The target was cysteine dioxygenase.

Target sequence: MTAITTAGTPGINRFTRSQLLRTAALFATDPDLERLVDLDAPERTWKRLDATDHLEIWLIGWPVGTSTGWHDHLDSEGAFLTVKGTLAEHSWSQRTAHERLLTEGEGRSFGSHHVHDVHNLGDTPALSVHVYSPALRGMTRYALLDGTLHATGVEKAGEQW

Starting minibinder sequence: MEFNIREFREALKERFEEADLEEASEEEILEILRELFREYMSEEELKERYEEVLDYIALYYMEDEKVVEAADKLEEELAKIFEEEER

In silico complex, binder last:
């Protein structure tokens, strides 16, 4: 069997999460990434590095104090890796938030419907590579109210993040 | 001097387009991969990265069974070569 356990079956994620994380790490080796975003901007900036129907790769620049807010990626699985600086991932499971700090070279993979909020809580800009499979179709947004996450809407990928 | 995955990807796409993947044999695809690896990576870079690059190729071209099979075969070839160097 190839590295893809269900090759040729539409609509099923065909990549292991470790393959997604290794792909993020591979793209993180590009020495020119920082030039593709604006780390001095007031908000996050981003660049799509690659896209097929089943693989999407994004570069995200994180000025100090910026975050994604709570969201998921619907049926897509994913991974991301910190290229520069430090990112804090807060993920939601078992009715509570869990924090992971990811410094340069460190990353995280996740399955479908993984709910998280990624922040630059450090004192310098950060840069990260994000990989999704299948390609993003959107995300559910959430608000944390009285210790519980509540879905607030669904957004299309890429243009409103 | 240094490997760049985005430059490699563009060269790979160009070579596969020139070869017409629908008509190319697995062996032709494998030879294209060998040539690209030799062109874009030093032996040291290849030893360090071949698994990651081949995973990426298989992910990018997952619906083309000949490409996936060629990538698997090249991975086996390179693993044997680098295993012999550890003797």
């Amino acid at each position: 069997m190839t590295a893809i356990t269900t090759a040729g079956t539409p609509g099923i994620n065909r990549f292991t999460r470790s393959q997604l994380l290794r792909t993020a790490a591979l793209f993180a080796t590009d020495p020119d990434l920082e030039r593709l975003v604006d780390l001095d901007a007031p908000e996050r900036t981003w660049k799509r590095l690659d896209a097929t129907d089943h693989l999407e790769i994004w570069l995200i620049g994180w000025p100090v104090g910026t975050s994604t807010g709570w969201h998921d990626h619907l049926d897509s699985e994913g991974a991301f890796l910190t290229v520069k600086g430090t990112l804090a991932e807060h993920s939601w499971s078992q009715r509570t938030a869990h924090e992971r700090l990811l410094t340069e070279g460190e990353g995280r993979s996740f399955g479908s419907h993984h709910v998280h909020d990624v922040h630059n809580l450090g004192d310098t800009p950060a840069l990260s590579v994000h990989v999704y499979s299948p390609a993003l179709r959107g995300m559910t947004r959430y608000a944390l109210l009285d210790g519980t996450l509540h879905a607030t809407g669904v957004e299309k990928a890429g243009e409103q993040w | 001097m240094e490997f760049n995955i985005r430059e490699f990807r563009e060269a790979l796409k160009e070579r596969f387009e020139e070869a017409d993947l629908e008509e190319a044999s697995e062996e032709e695809i494998l030879e294209i991969l060998r040539e690209l690896f030799r062109e874009y990576m030093s032996e040291e870079e290849l030893k360090e990265r071949y698994e990651e690059v081949l995973d990426y190729i298989a992910l990018y071209y997952m619906e083309d069974e000949k490409v996936v099979e060629a990538a698997d075969k090249l991975e086996e070839e390179l693993a044997k070569i680098f295993e012999e160097e550890e003797r």

All structures and binding outcomes here were predicted computationally, and none was measured.

## Trial 1: Glu51Val and Tyr60Lys

Both swaps fell in the binder's helix 3, where Glu51 had no lasting target contact and Tyr60 lay against the target's Asp50 and Thr52. The variant was superior by the score and became the current lead. Lys60 kept both contacts and added a salt bridge to Asp50, while Val51 made none. The charge pairing probably helped, though the swaps were not tested separately.

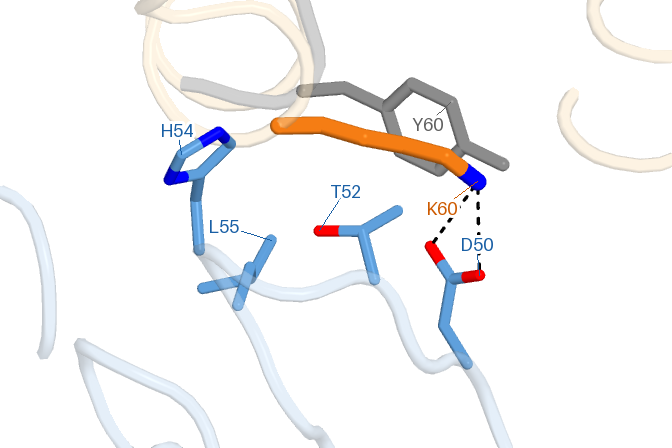
Tyr60Lys, with the old side chain gray, the new one orange, and target Asp50, Thr52, His54 and Leu55 blue. Only one of the repeated predictions is pictured each time, with dashes for its possible hydrogen bonds; the text counts only contacts that most of the models share.

## Trial 2: Ile5Leu and Lys60Phe

Ile5, in helix 1, rested on target Leu26 and Phe27, and Lys60 paired with target Asp50. By the model, this design was far less likely to bind than the current lead. Leu5 kept the same partners. Phe60 spread over target Asp50, Ala51, Thr52 and Leu55, but the salt bridge vanished and the binder shifted. Extra packing apparently could not replace the charge.

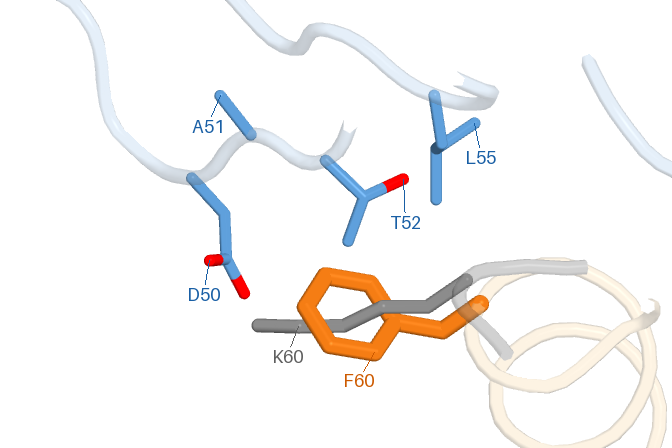
Lys60Phe beside target Asp50, Ala51, Thr52 and Leu55.

## Trial 3: Glu52Gln and Glu63Gly

The binder's Glu52, in helix 3, grazed target Leu26, and Glu63, in the following loop, leaned on target His54. The score rated this pair superior, and both swaps entered the current lead. Gln52 settled against Leu26 and hydrogen-bonded to the backbone of target Arg22, plausibly because an amide can donate a bond that a carboxylate cannot. The backbones of binder Gly63 and Lys60 also bonded to target His54 and Thr52, respectively.

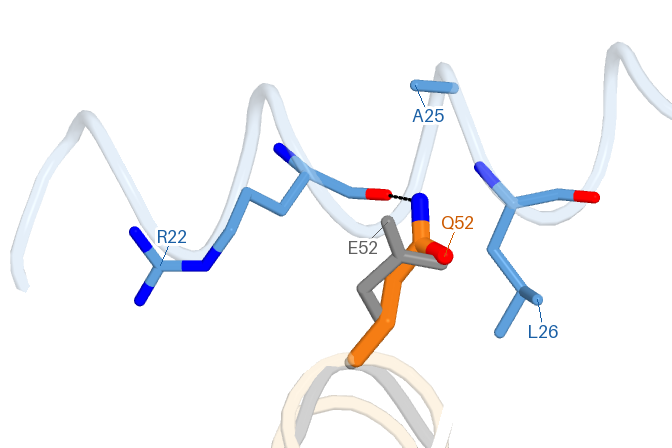
Glu52Gln with target Arg22, Ala25 and Leu26.

## Trial 4: Arg49Glu, Leu59Val and Val68Lys

In helix 3, Arg49 brushed target Thr29 and Leu59 nestled among target Phe15, Gln19, Leu20 and Leu55. Val68, in helix 4, met target Ile4. The result was far inferior by the score. Val59 reached only Phe15 and Leu55, Glu49 skimmed target Leu26, and Lys68 met target Thr5. The binder moved and lost the hydrogen bonds from its Gln52 and Gly63. Valine may have been too short for the hollow Leu59 had filled.

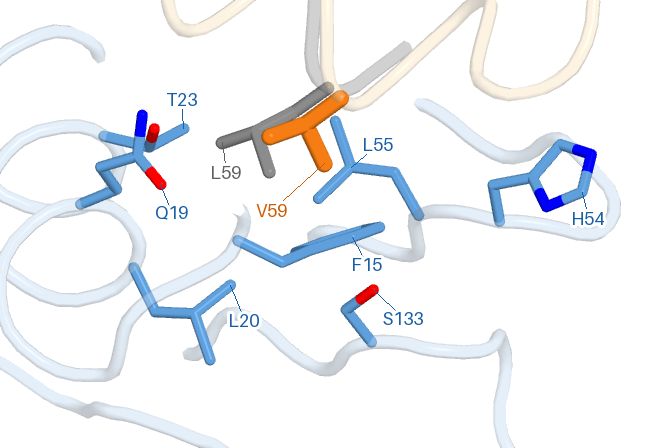
Leu59Val among target residues including Phe15, Gln19, Leu20 and Leu55.

## Trial 5: Asp55Lys and Tyr56Phe

In helix 3, Asp55 hydrogen-bonded to target Gln19 and formed a salt bridge with target Arg22. Tyr56 lay among the target's Thr23, Leu26, Phe27, Leu55 and Ile57 and bonded to its Asp50. The score was essentially unchanged, so the current lead stood. Those polar bonds disappeared, but Lys55 still touched Gln19 and Phe56 kept most of the ring's packing, which suggested that the packing mattered more.

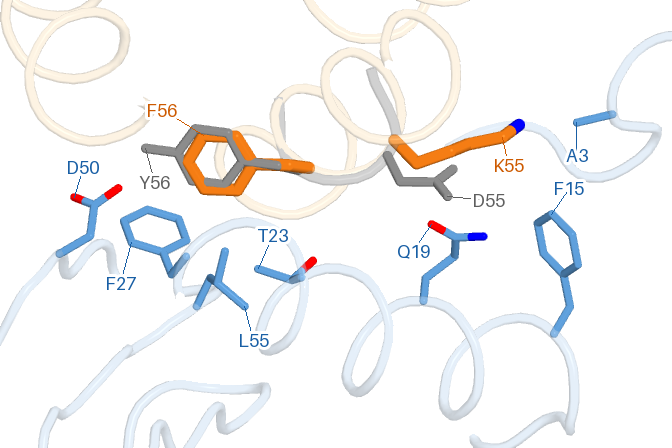
Tyr56Phe and Asp55Lys near target Gln19, Thr23, Phe27, Asp50 and Leu55.

## Trial 6: Ile5His and Asp72His

Binder Ile5 covered target Leu26 and Phe27, while Asp72, in helix 4, only skimmed target Thr2 and Ile4. Binding became far less likely, by the model. His5 lost Leu26, His72 held no partner, and binder Arg9 lost its salt bridge to target Asp50. A polar imidazole was probably a poor match for the hydrophobic patch.

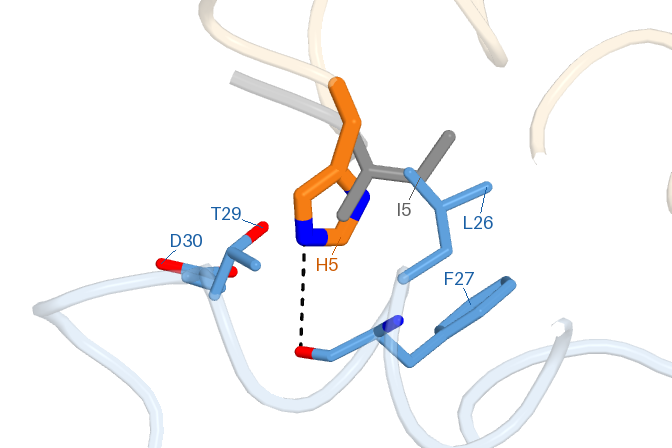
Ile5His beside target Leu26, Phe27, Thr29 and Asp30.

## Trial 7: Gln52Arg, Lys60Ala and Glu69Leu

Gln52 bonded to the backbone of target Arg22, Lys60 paired with target Asp50, and Glu69, in helix 4, had no regular partner. This combination scored as inferior to the current lead. Arg52 merely grazed target Leu26, and Leu69 found nothing. Ala60 touched target Leu55 and kept the backbone bond to target Thr52. Losing either the Arg22 bond or the salt bridge could explain the decline.

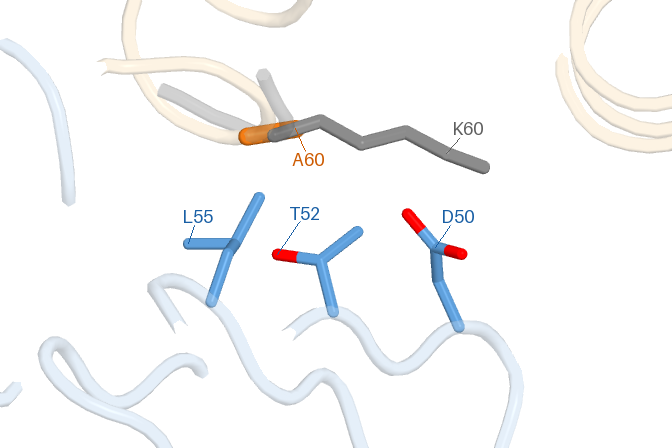
Lys60Ala with target Asp50, Thr52 and Leu55.

## Trial 8: Ala58Lys and Lys60Glu

Ala58, in helix 3, lightly touched target Thr2 and Phe15, while Lys60 engaged target Asp50 and Thr52. The model judged the variant less likely to bind. Lys58 made no lasting contact, and Glu60 kept Thr52 but placed its negative charge next to Asp50. Turning attraction into repulsion was the likely cost.

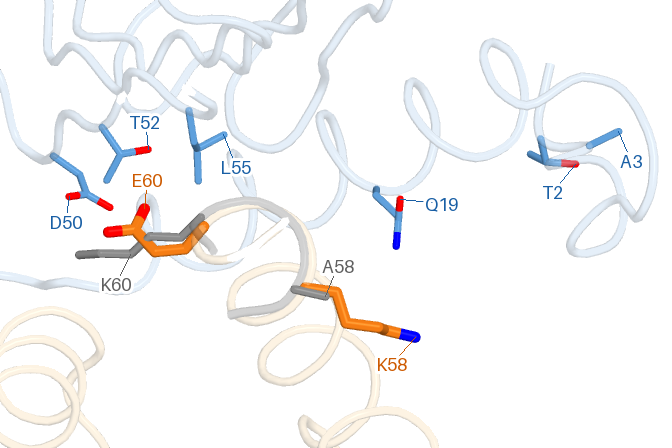
Lys60Glu and Ala58Lys near target Thr2, Gln19, Asp50 and Thr52.

## Trial 9: Lys60Asn and Met62Gly

Lys60 held its salt bridge to target Asp50, and the binder's loop residue Met62 lay across target Asn13, Phe15 and His54. By the score, replacing them gave a far inferior design. Asn60 hydrogen-bonded to target Asp50 and Thr52, Gly62 scarcely reached Phe15, and the binder slid. Neutral hydrogen bonds seemingly could not make up for losing both charge and loop packing.

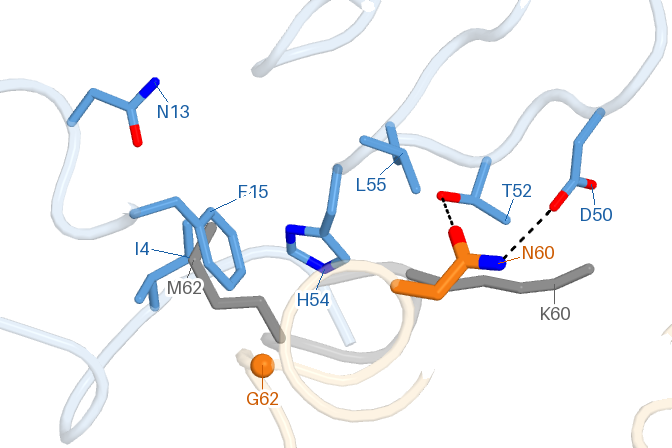
Lys60Asn and Met62Gly with target Asn13, Phe15, Asp50, Thr52 and His54.

## Trial 10: Val53Ala, Met62Gln and Glu69Arg

Val53, in helix 3, pressed on target Leu26, Met62 touched target Asn13, Phe15 and His54, and Glu69 lacked a partner. The new design was more likely to bind, by the model, and became the current lead. Ala53 eased off Leu26, Gln62 retained Phe15 and His54, and Arg69 stayed unengaged.

Elsewhere, the binder's Phe3 reached target Leu26, its Arg6 paired with target Asp32, and its Arg9 met target Phe27, although some contacts went, including Gln52's bond to the target backbone. The smaller alanine may have let helix 1 settle closer, but no swap was isolated.

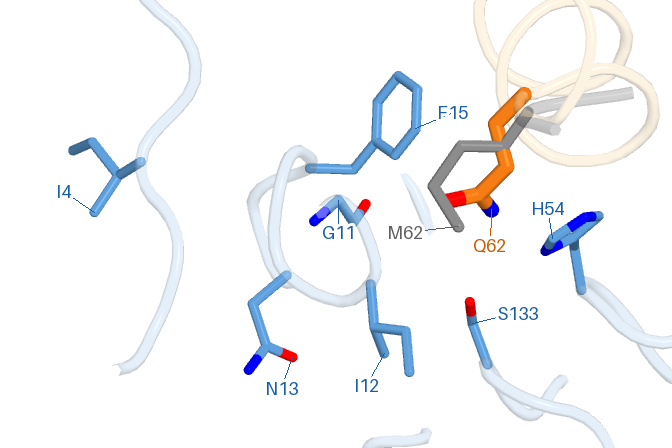
Met62Gln near target Asn13, Phe15, His54 and Ser133.

## Trial 11: Met41Phe and Arg49Leu

Met41, in a binder loop, had no stable target contact, and Arg49 leaned on target Thr29. The pair proved superior by the score and was carried into the current lead. Phe41 also had no partner, and Leu49 only brushed Thr29, so the contacts did not explain the gain.

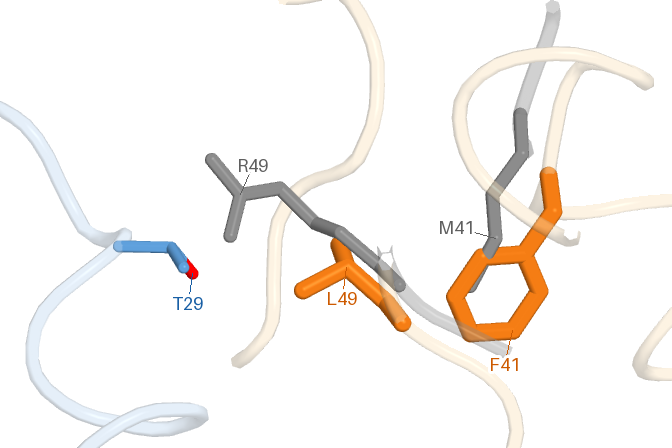
Arg49Leu and Met41Phe with target Thr29.

## Trial 12: Gln52Trp, Ala53Trp and Glu65Tyr

Gln52 now rested on target Arg22 and Leu26, Ala53 grazed Leu26, and Glu65, in helix 4, had no partner. The model made this variant far less likely to bind. Both tryptophans lay on Leu26, Trp52 also touching target Arg22 and Ala25, while Tyr65 stayed free. The binder shifted and its Phe3 left Leu26, suggesting that the large rings crowded the site.

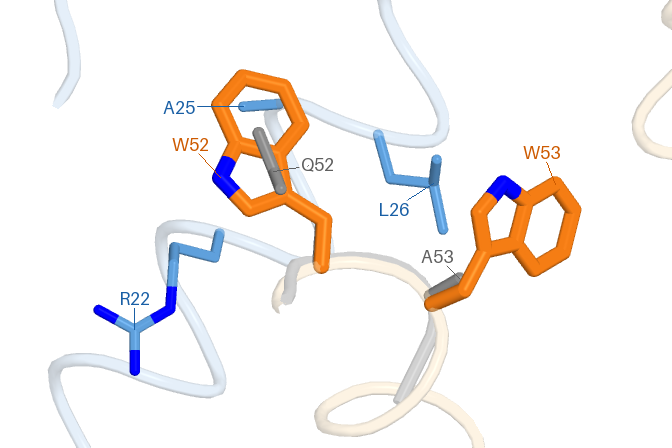
Gln52Trp and Ala53Trp beside target Arg22, Ala25 and Leu26.

## Trial 13: Met1Leu, Gln52Asp and Arg69Lys

The binder's Met1 skimmed target Thr29, Gln52 contacted target Arg22 and Leu26, and Arg69 was unengaged. This set was far inferior by the score. Neither Leu1 nor Lys69 held a contact. Asp52 kept both neighbours, but the binder moved and its Ile5 lost target Asp30. A short carboxylate may have sat poorly against hydrophobic Leu26.

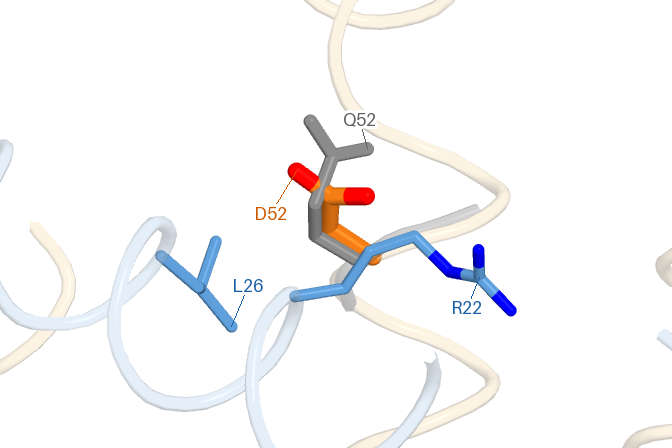
Gln52Asp with target Arg22 and Leu26.

## Trial 14: Glu65Pro and Asp72Glu

Neither helix 4 residue had a persistent target contact in the current lead. By the model, binding was about as likely as before, and the swaps were not kept. Pro65 remained free and Glu72 hydrogen-bonded to target Thr6, a peripheral link that apparently added little.

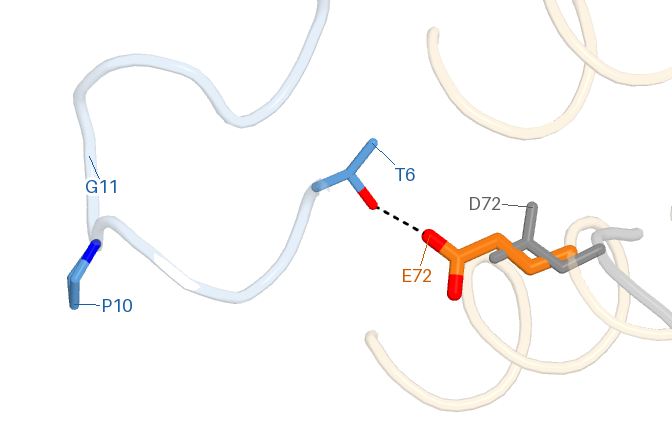
Asp72Glu near target Thr6, Pro10 and Gly11.

## Trial 15: Val51Glu, Gln52Gly and Ala53Met

Val51 and Gln52 both lay against target Arg22, with Gln52 also on target Leu26 and Ala53 just reaching it. The score placed this design far below the current lead. Glu51 and Gly52 kept only glancing contacts, Met53 pressed on Leu26, and binder Leu59 lost target Gln19. Glycine probably removed packing and weakened the helix, and bulk at 53 may have added to the cost.

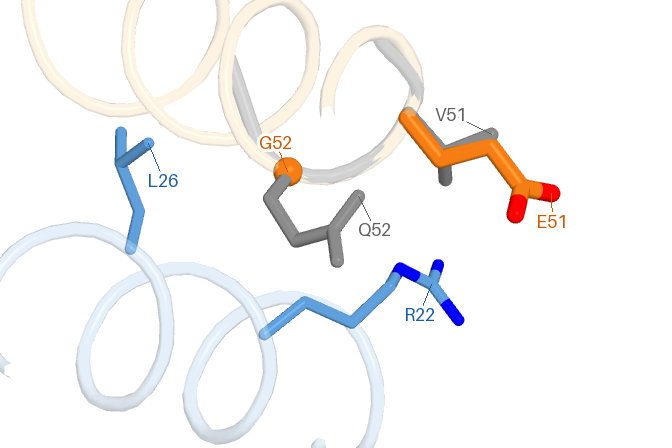
Gln52Gly and Val51Glu beside target Arg22 and Leu26.

## Trial 16: Met1Phe and Ala53Ile

Binder Met1 and Ala53 made faint contacts with target Thr29 and Leu26, respectively. With both replaced, binding was far less likely by the model. Phe1 found no partner, while Ile53 sat on Leu26. The binder's Ile5, Arg6 and Arg9 lost target Asp30, Asp32 and Phe27, respectively, consistent with a larger residue at 53 holding helix 1 away.

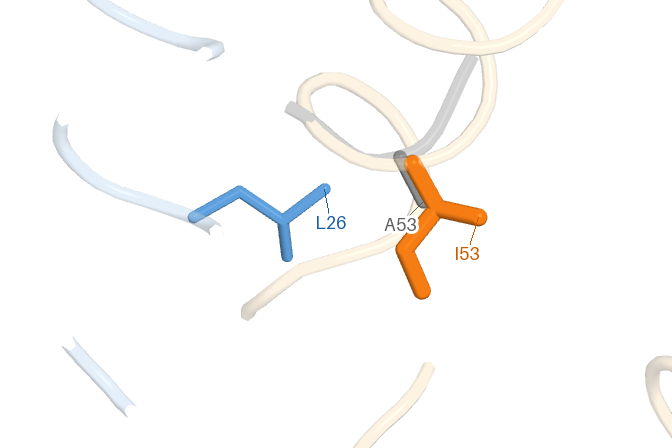
Ala53Ile next to target Leu26.

## Trial 17: Val51Ile and Glu65Leu

Val51 touched target Arg22, and Glu65 had no regular contact. The variant scored about level with the current lead, which stayed in place. Ile51 met the same arginine and Leu65 remained free, so the added hydrophobic surface seemingly found little to do.

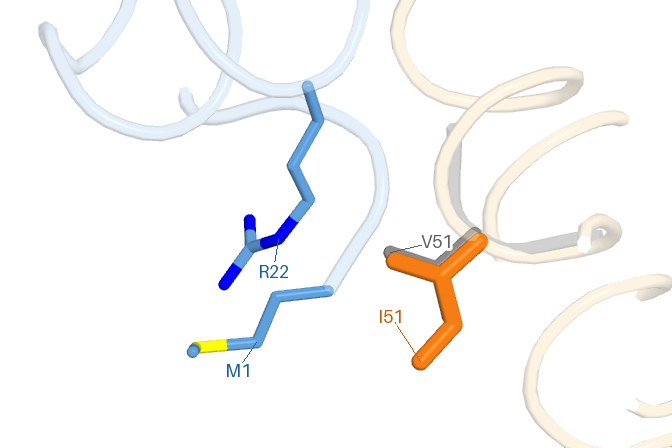
Val51Ile with target Met1 and Arg22.

## Trial 18: Arg9Asp and Gln52Met

Arg9, in helix 1, lay on target Phe27 and paired with target Asp50, while Gln52 touched target Arg22 and Leu26. The outcome was far inferior by the score. Asp9 faced the like-charged Asp50, Met52 traded Arg22 for target Ala25, and the binder shifted, its Arg6 parting from target Asp32. Repulsion was a likely cause, though Met52 may have contributed.

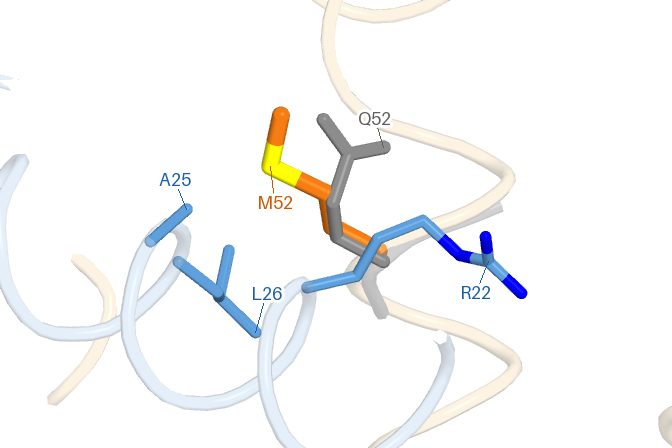
Gln52Met beside target Arg22, Ala25 and Leu26.

## The best design and what the predictions favored

The design from trial 11 was the best overall, far superior to the start by the score and with a confidently predicted interface. It carried Met41Phe, Arg49Leu, Glu51Val, Glu52Gln, Val53Ala, Tyr60Lys, Met62Gln, Glu63Gly and Glu69Arg.

Final sequence: MEFNIREFREALKERFEEADLEEASEEEILEILRELFREYFSEEELKELYVQALDYIALKYQGDEKVVRAADKLEEELAKIFEEEER

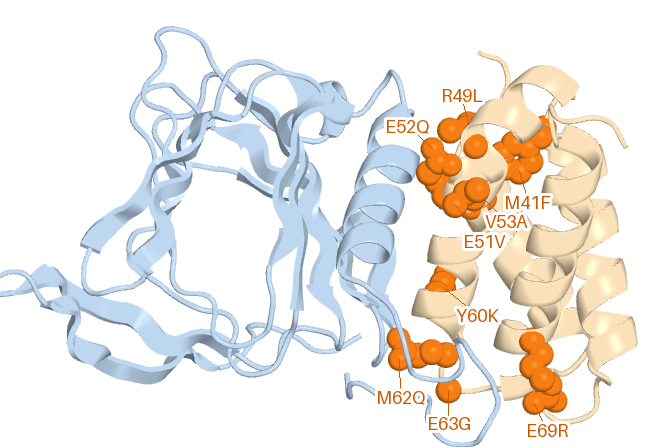
The whole final complex, with the target pale blue, the binder pale orange, and side chains that differ from the start as orange spheres.

The predictions favored a hydrophobic centre bordered by positive charge. Binder Phe3, Ile5 and an aromatic ring at 56 covered the target's Leu26 and Phe27 patch, while Leu59 reached target Leu20 and Leu55. Around them, Arg9 and Lys60 paired with target Asp50, and Arg6 with target Asp30 and Asp32. The model also preferred glutamine at binder position 52 and a small alanine at 53, both beside target Leu26, and a side chain at 62 long enough to reach target His54. Valine and isoleucine served alike at 51, and position 65 tolerated proline or leucine.

Since swaps always came in groups, each preference remained an inference. The designs to avoid, by these predictions, were those that put an acid near target Asp50, gave up binder Lys60 or Gln52, replaced Ile5, shortened Leu59, stripped the side chain from 62, or added bulk at 53.